The target was a bacterial nucleotidyltransferase domain-containing protein.

Target sequence: MRQEDILKIRRLLEHRREEHERVLWEEVDRITAAASELGIRRVILFGSLLEKKAGLTTDLDLIIVWDTPLSFLERTVELYRRLRPRVAADLLVYTPSEMERMADTPLVRRALEQGKVLYEA

Starting binder: MTREEFKRLIRAELDELVKRGEGVTEEEAEEFLREASRRIDEASDARFGRRAFIWLSALRELAARSR

Structure prediction before any mutation:
Amino acid sequence: MRQEDILKIRRLLEHRREEHERVLWEEVDRITAAASELGIRRVILFGSLLEKKAGLTTDLDLIIVWDTPLSFLERTVELYRRLRPRVAADLLVYTPSEMERMADTPLVRRALEQGKVLYEA
Amino acid sequence: MTREEFKRLIRAELDELVKRGEGVTEEEAEEFLREASRRIDEASDARFGRRAFIWLSALRELAARSR
């Protein structure tokens, strides 16, 4: 492989990484902007986007606190339907009372300790 | 655990919620299973285990509080 071809491949991969990172942060911005109109109380980013520089396979992991009478299953499906994430995303949707009761569980506690609050009403 | 085995575990947790009548209908369970299955199928092999853990933990914790 010629040195020029190696450099072109590296530039292409870096461009695709940069594009994916931009898409991830645009998606964060889009979801955050929708939060107040949906009655969302908090959006907490956690997981790989915070832990390291975004790669081509980096997912979007969010805890969303939503004050809604919908059940866990209903609000999960509803938010995926409304937000239609454009990237691979985990949306864990809790009510405010559930967040209080689950703050000591391993998953939620780790997200609260290491995550970033992107929106809070 | 394979992706198909994980989907079967999710289905089992959903069936328990429907059986207990905790405000979950069969239609809601099918919609959730479809969404969860899509999430699992989209995951890379490197990400599958973490995604499976997140969803299964959430369902199991919900079921435990419903008892």

All structures and binding effects here, however plausible, were computed rather than measured.

## Mutant 1: R65V

The binder's R65, in helix 3, only grazed target R101. With R65V, the binder's predicted hold tightened, and this mutant became the template. Valine lay against target R101 and M102, with a backbone hydrogen bond to R101. A compact, uncharged group probably suited this spot better than arginine beside arginine.

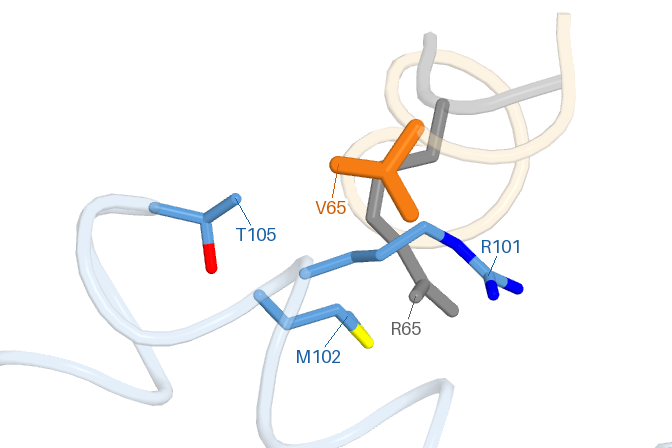
R65V near target R101, M102 and T105, with the old binder overlaid on the new pose, the old side chain gray, the new one orange and target residues blue. Each close-up shows one of several predicted models, with close polar atoms joined by dashes; the text follows the consensus of the predictions, so the two can differ.

## Mutant 2: F32L

In helix 2, binder F32 rested on target F72, L73 and T76. The F32L variant was predicted to bind far less strongly and was dropped. It could not be placed on the target with confidence, so any explanation is tentative, but leucine may have underfilled this largely hydrophobic patch.

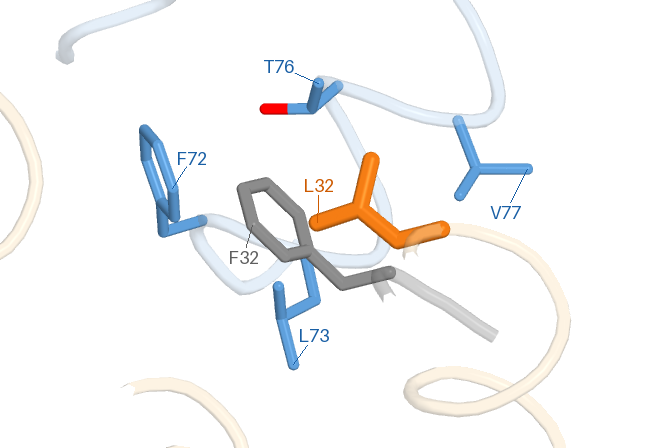
F32L beside target F72, L73, T76 and V77.

## Mutant 3: F32L/R47K/L62F

F32L returned with two helix 3 edits. Binder R47 had contacted target L56, T57, D59 and A88, while L62 touched target F72, E98 and M102. Per the model, the combination lowered affinity, so the template stayed. K47 kept the D59 salt bridge and F62 added target Y94, but L32 reached only L73. Thinner packing at 32 was a plausible cause.

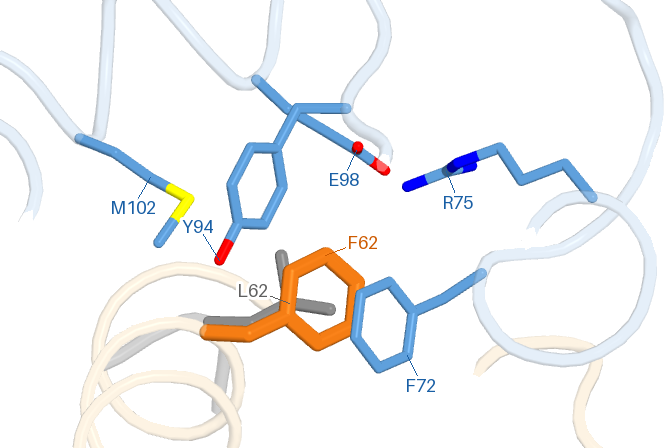
L62F among target F72, R75, Y94, E98 and M102.

## Mutant 4: L14N/R51Y/L62M

Binder L14, in helix 1, touched target L73; R51, in helix 3, formed salt bridges with target D59 and D90; and L62 sat as before. These edits were predicted to make the binder less potent than the template and were discarded. M62 added target Y94, but Y51 gave up the salt bridges and N14 set a polar amide against leucine. Either could have contributed.

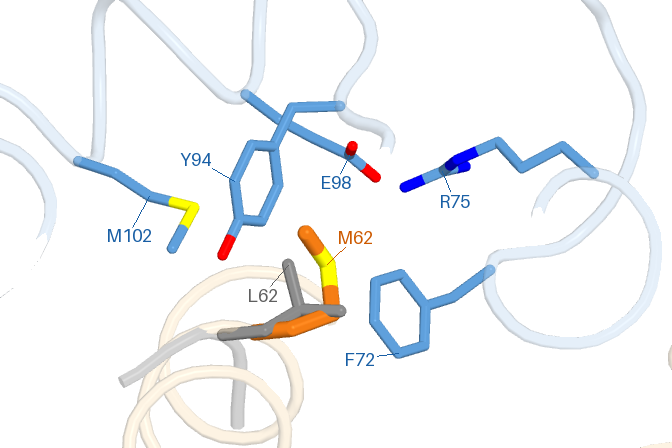
L62M among target F72, R75, Y94, E98 and M102.

## Mutant 5: L62W

Binder L62, against target F72, E98 and M102, was now changed alone. With L62W, the modelled hold tightened greatly, giving a new template. Tryptophan kept those neighbors, reached target Y94 and hydrogen-bonded to E98. Phenylalanine and methionine had also reached Y94, so the distinguishing feature may have been a broad ring carrying a hydrogen-bond donor.

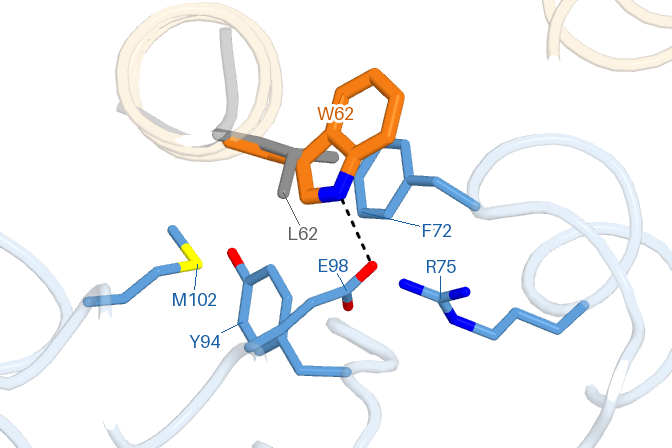
L62W among target F72, R75, Y94, E98 and M102.

## Mutant 6: R39V

Binder R39, in helix 2, leaned on target Y80. The R39V variant was expected to bind about as strongly and was not kept. Valine still met Y80, suggesting that a short hydrocarbon side chain could stand in for arginine's stem.

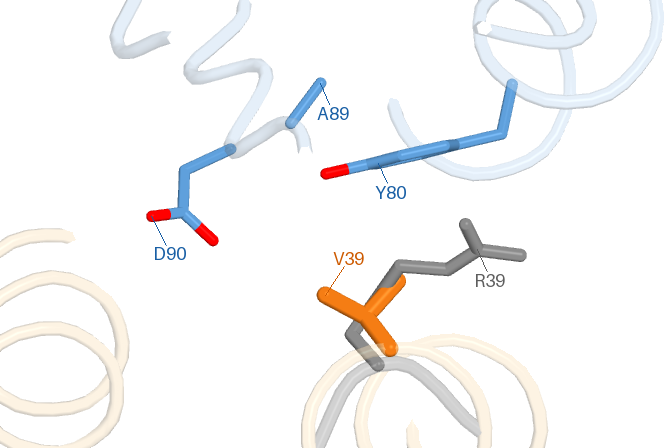
R39V near target Y80, A89 and D90.

## Mutant 7: E28Q/R39L/W55Q

Binder E28, in helix 2, hydrogen-bonded to target S71 and touched L73 and the like-charged E74. R39 and helix 3's W55 both met target Y80, and W55 also hydrogen-bonded to target D90. Per the model, affinity fell sharply, and the template stood. Q28 hydrogen-bonded to E74 and L39 retained Y80, but Q55 lost Y80 and scarcely reached D90. Removing tryptophan was the likeliest cause, though it was never tested alone.

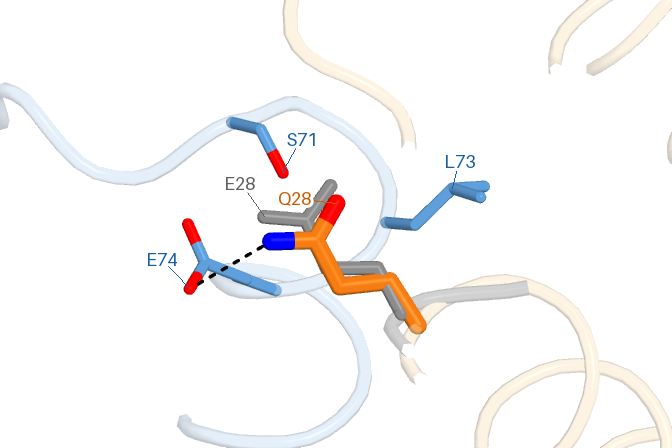
E28Q beside target S71, L73 and E74.

## Mutant 8: W62Y

Binder W62 nestled among target F72, Y94, E98 and M102. W62Y left predicted potency about equal to the template's, and tryptophan stayed. Tyrosine reproduced those contacts, including the E98 hydrogen bond, supporting the idea that this site favored an aromatic donor.

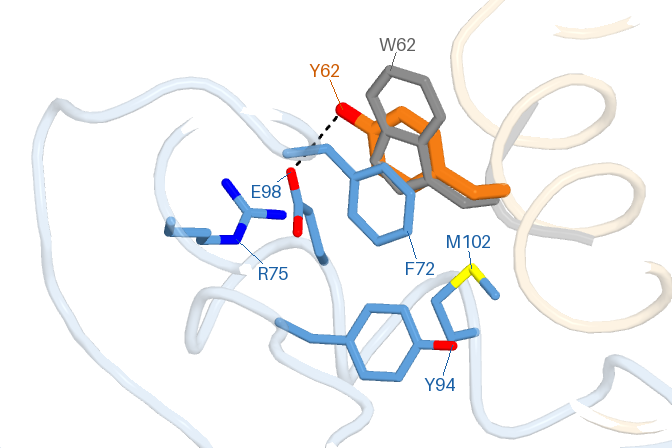
W62Y among target F72, R75, Y94, E98 and M102.

## Mutant 9: E35R/R50K/A58S

Binder E35, in helix 2, touched target Y80. In helix 3, R50 formed a salt bridge with target D61, and A58 met target L92. With these edits, the predicted hold loosened, and none was kept. R35 still touched Y80, K50 traded D61 for a hydrogen bond to target S48, and S58 hydrogen-bonded to target Y94. Binder R51 also lost its D90 salt bridge. The new bonds apparently did not repay the disruption.

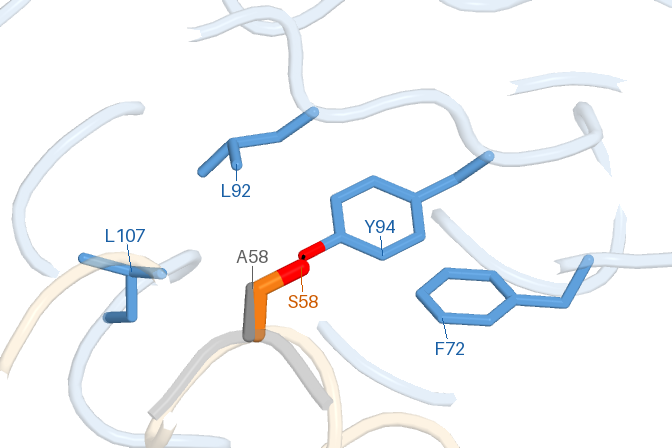
A58S near target F72, L92, Y94 and L107.

## Mutant 10: E35L/D45P/A58F

Binder E35 and A58 again began against target Y80 and L92 respectively, while D45, early in helix 3, had no lasting target contact. This variant was predicted to bind more strongly and became the template. L35 spread across target T76, V77 and Y80, F58 met target F72, L92 and Y94, and P45 made no stable contact. Added hydrophobic packing probably helped, although no edit could be credited individually.

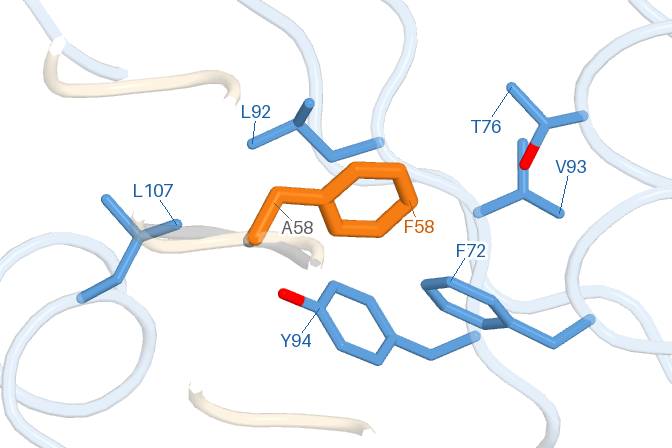
A58F among target F72, T76, L92, V93, Y94 and L107.

## Mutant 11: F32E/L35F/R50M

Binder F32 covered target L73 and T76, L35 lay along T76, V77 and Y80, and R50 paired with target D61. Per the model, these edits greatly lowered affinity, so they were dropped. F35 kept leucine's partners, but E32 lost T76, M50 lost its salt bridge, and binder E28 came away from the target. Placing a charge against hydrophobic L73 was probably costly.

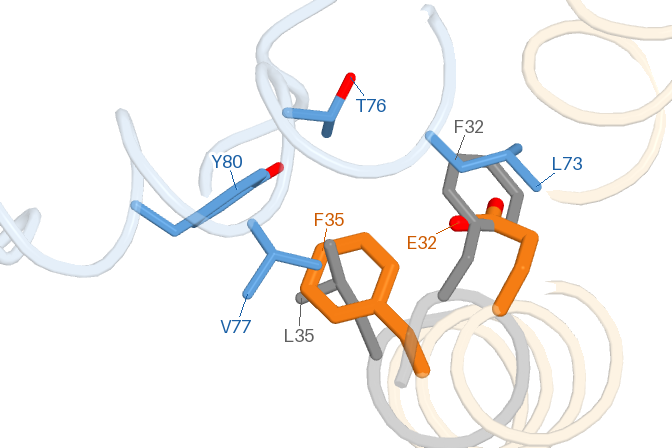
L35F and F32E beside target L73, T76, V77 and Y80.

## Mutant 12: E61P

Binder E61, within helix 3, touched target P106 and L107 and hydrogen-bonded to the L107 backbone. E61P was predicted to leave the binder far less potent than the template and was rejected. Proline met target M102 and T105 instead, losing that bond. Lacking an amide hydrogen, it may also have distorted the helix next to binder W62.

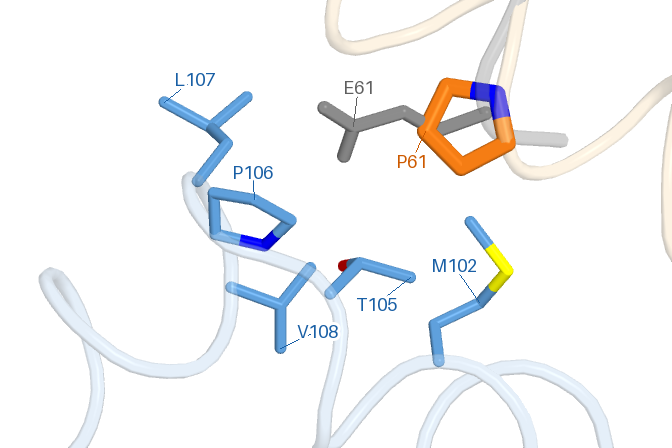
E61P near target M102, T105, P106, L107 and V108.

## Mutant 13: A46E

Binder A46, early in helix 3, had no persistent partner on the target. With A46E, the computed hold was essentially unchanged, as was the template. Glutamate hydrogen-bonded to target T57, but such a bond may merely have replaced one to water.

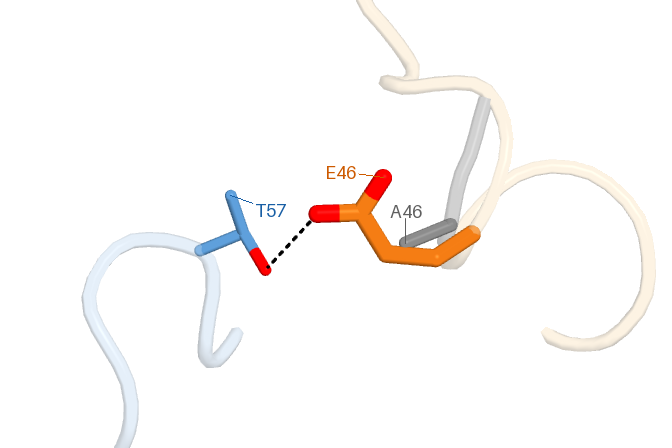
A46E beside target T57.

## Mutant 14: E28Q

Binder E28, still against target S71, L73 and E74, was edited alone. The E28Q variant was expected to bind about as strongly and was not adopted. Glutamine kept the S71 hydrogen bond and added one to E74. The like-charge pairing had apparently cost little, which also made E28Q an unlikely culprit in mutant 7.

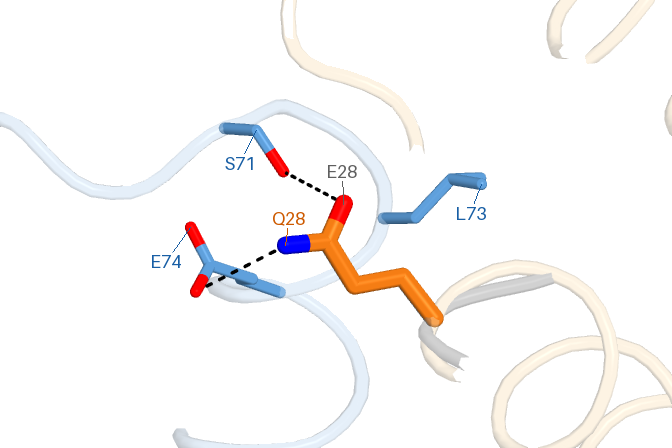
E28Q beside target S71, L73 and E74.

## Mutant 15: S44P

Binder S44, in the loop before helix 3, brushed target T57. Per the model, S44P did not appreciably alter affinity, so serine stayed. Proline settled against T57, and the loop presumably accommodated its rigid ring more easily than the helix had at 61.

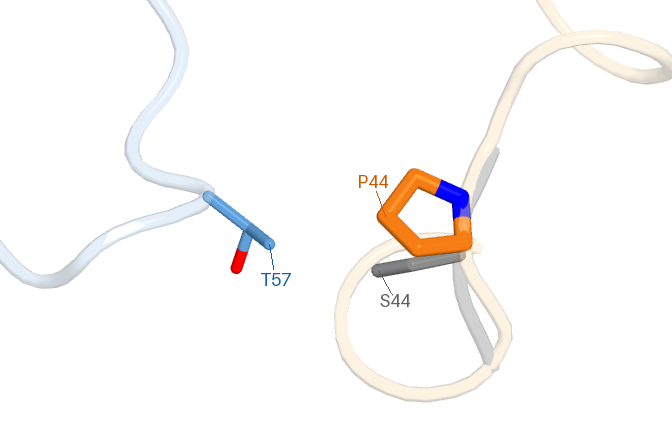
S44P beside target T57.

## Mutant 16: I54F

Binder I54, in helix 3, rested against L92 on a target strand. I54F was predicted to make the binder less potent than the template and was set aside. The ring left L92 for target F46 and D61, perhaps because it was too bulky for isoleucine's place.

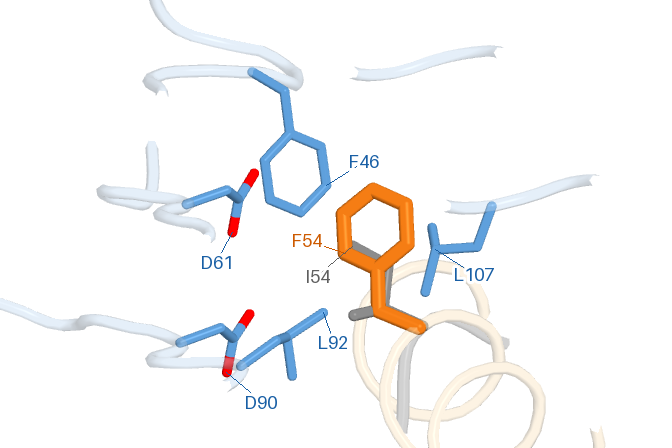
I54F among target F46, D61, D90, L92 and L107.

## Mutant 17: I54L

The same binder isoleucine, against target L92, was changed to leucine. With I54L, the modelled hold was about the same, and the template remained. Leucine retained L92 and added target F46, D90 and L107, while binder S57 lost L107. Keeping L92 seemed to matter more than gaining neighbors.

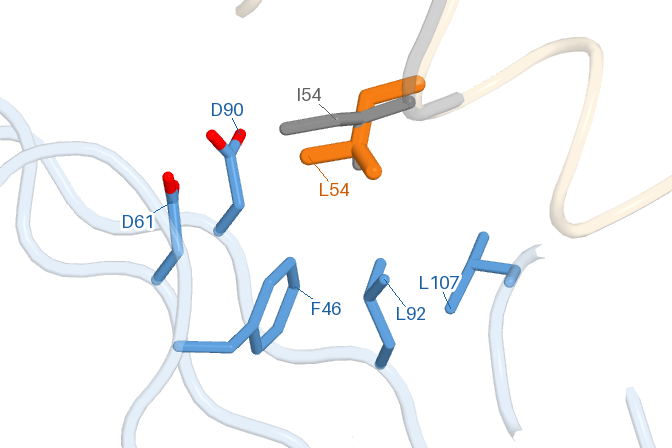
I54L among target F46, D61, D90, L92 and L107.

## The resulting design

Mutant 10, carrying E35L/D45P/A58F/L62W/R65V, was the best overall. It had a confidently modelled interface and was predicted to bind far more strongly than the starting binder.

Final binder: MTREEFKRLIRAELDELVKRGEGVTEEEAEEFLRLASRRIDEASPARFGRRAFIWLSFLREWAAVSR

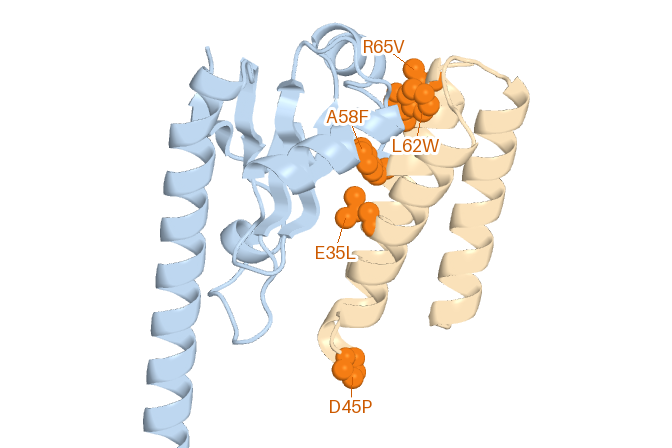
The final complex, with the target pale blue, the binder pale orange and side chains that differ from the start as orange spheres.

The predictions favored hydrophobic coverage of the target's F72 to Y80 helix and its L92/Y94 strand. On the binder, that meant phenylalanine at 32, a mid-sized aliphatic residue at 54 and, on evidence from combined edits, leucine at 35, tryptophan at 55 and phenylalanine at 58. The largest predicted gain came at binder position 62, where tryptophan or tyrosine could both cover target F72 and M102 and hydrogen-bond to E98. Valine suited neighboring position 65.

Less directly, the predictions favored keeping binder R50 and R51 facing the target's aspartates, while extra hydrogen bonds from 28 or 46 brought no clear benefit. They argued against a smaller or charged residue at 32, an aromatic ring at 54, proline at 61 and, probably, a small polar residue at 55.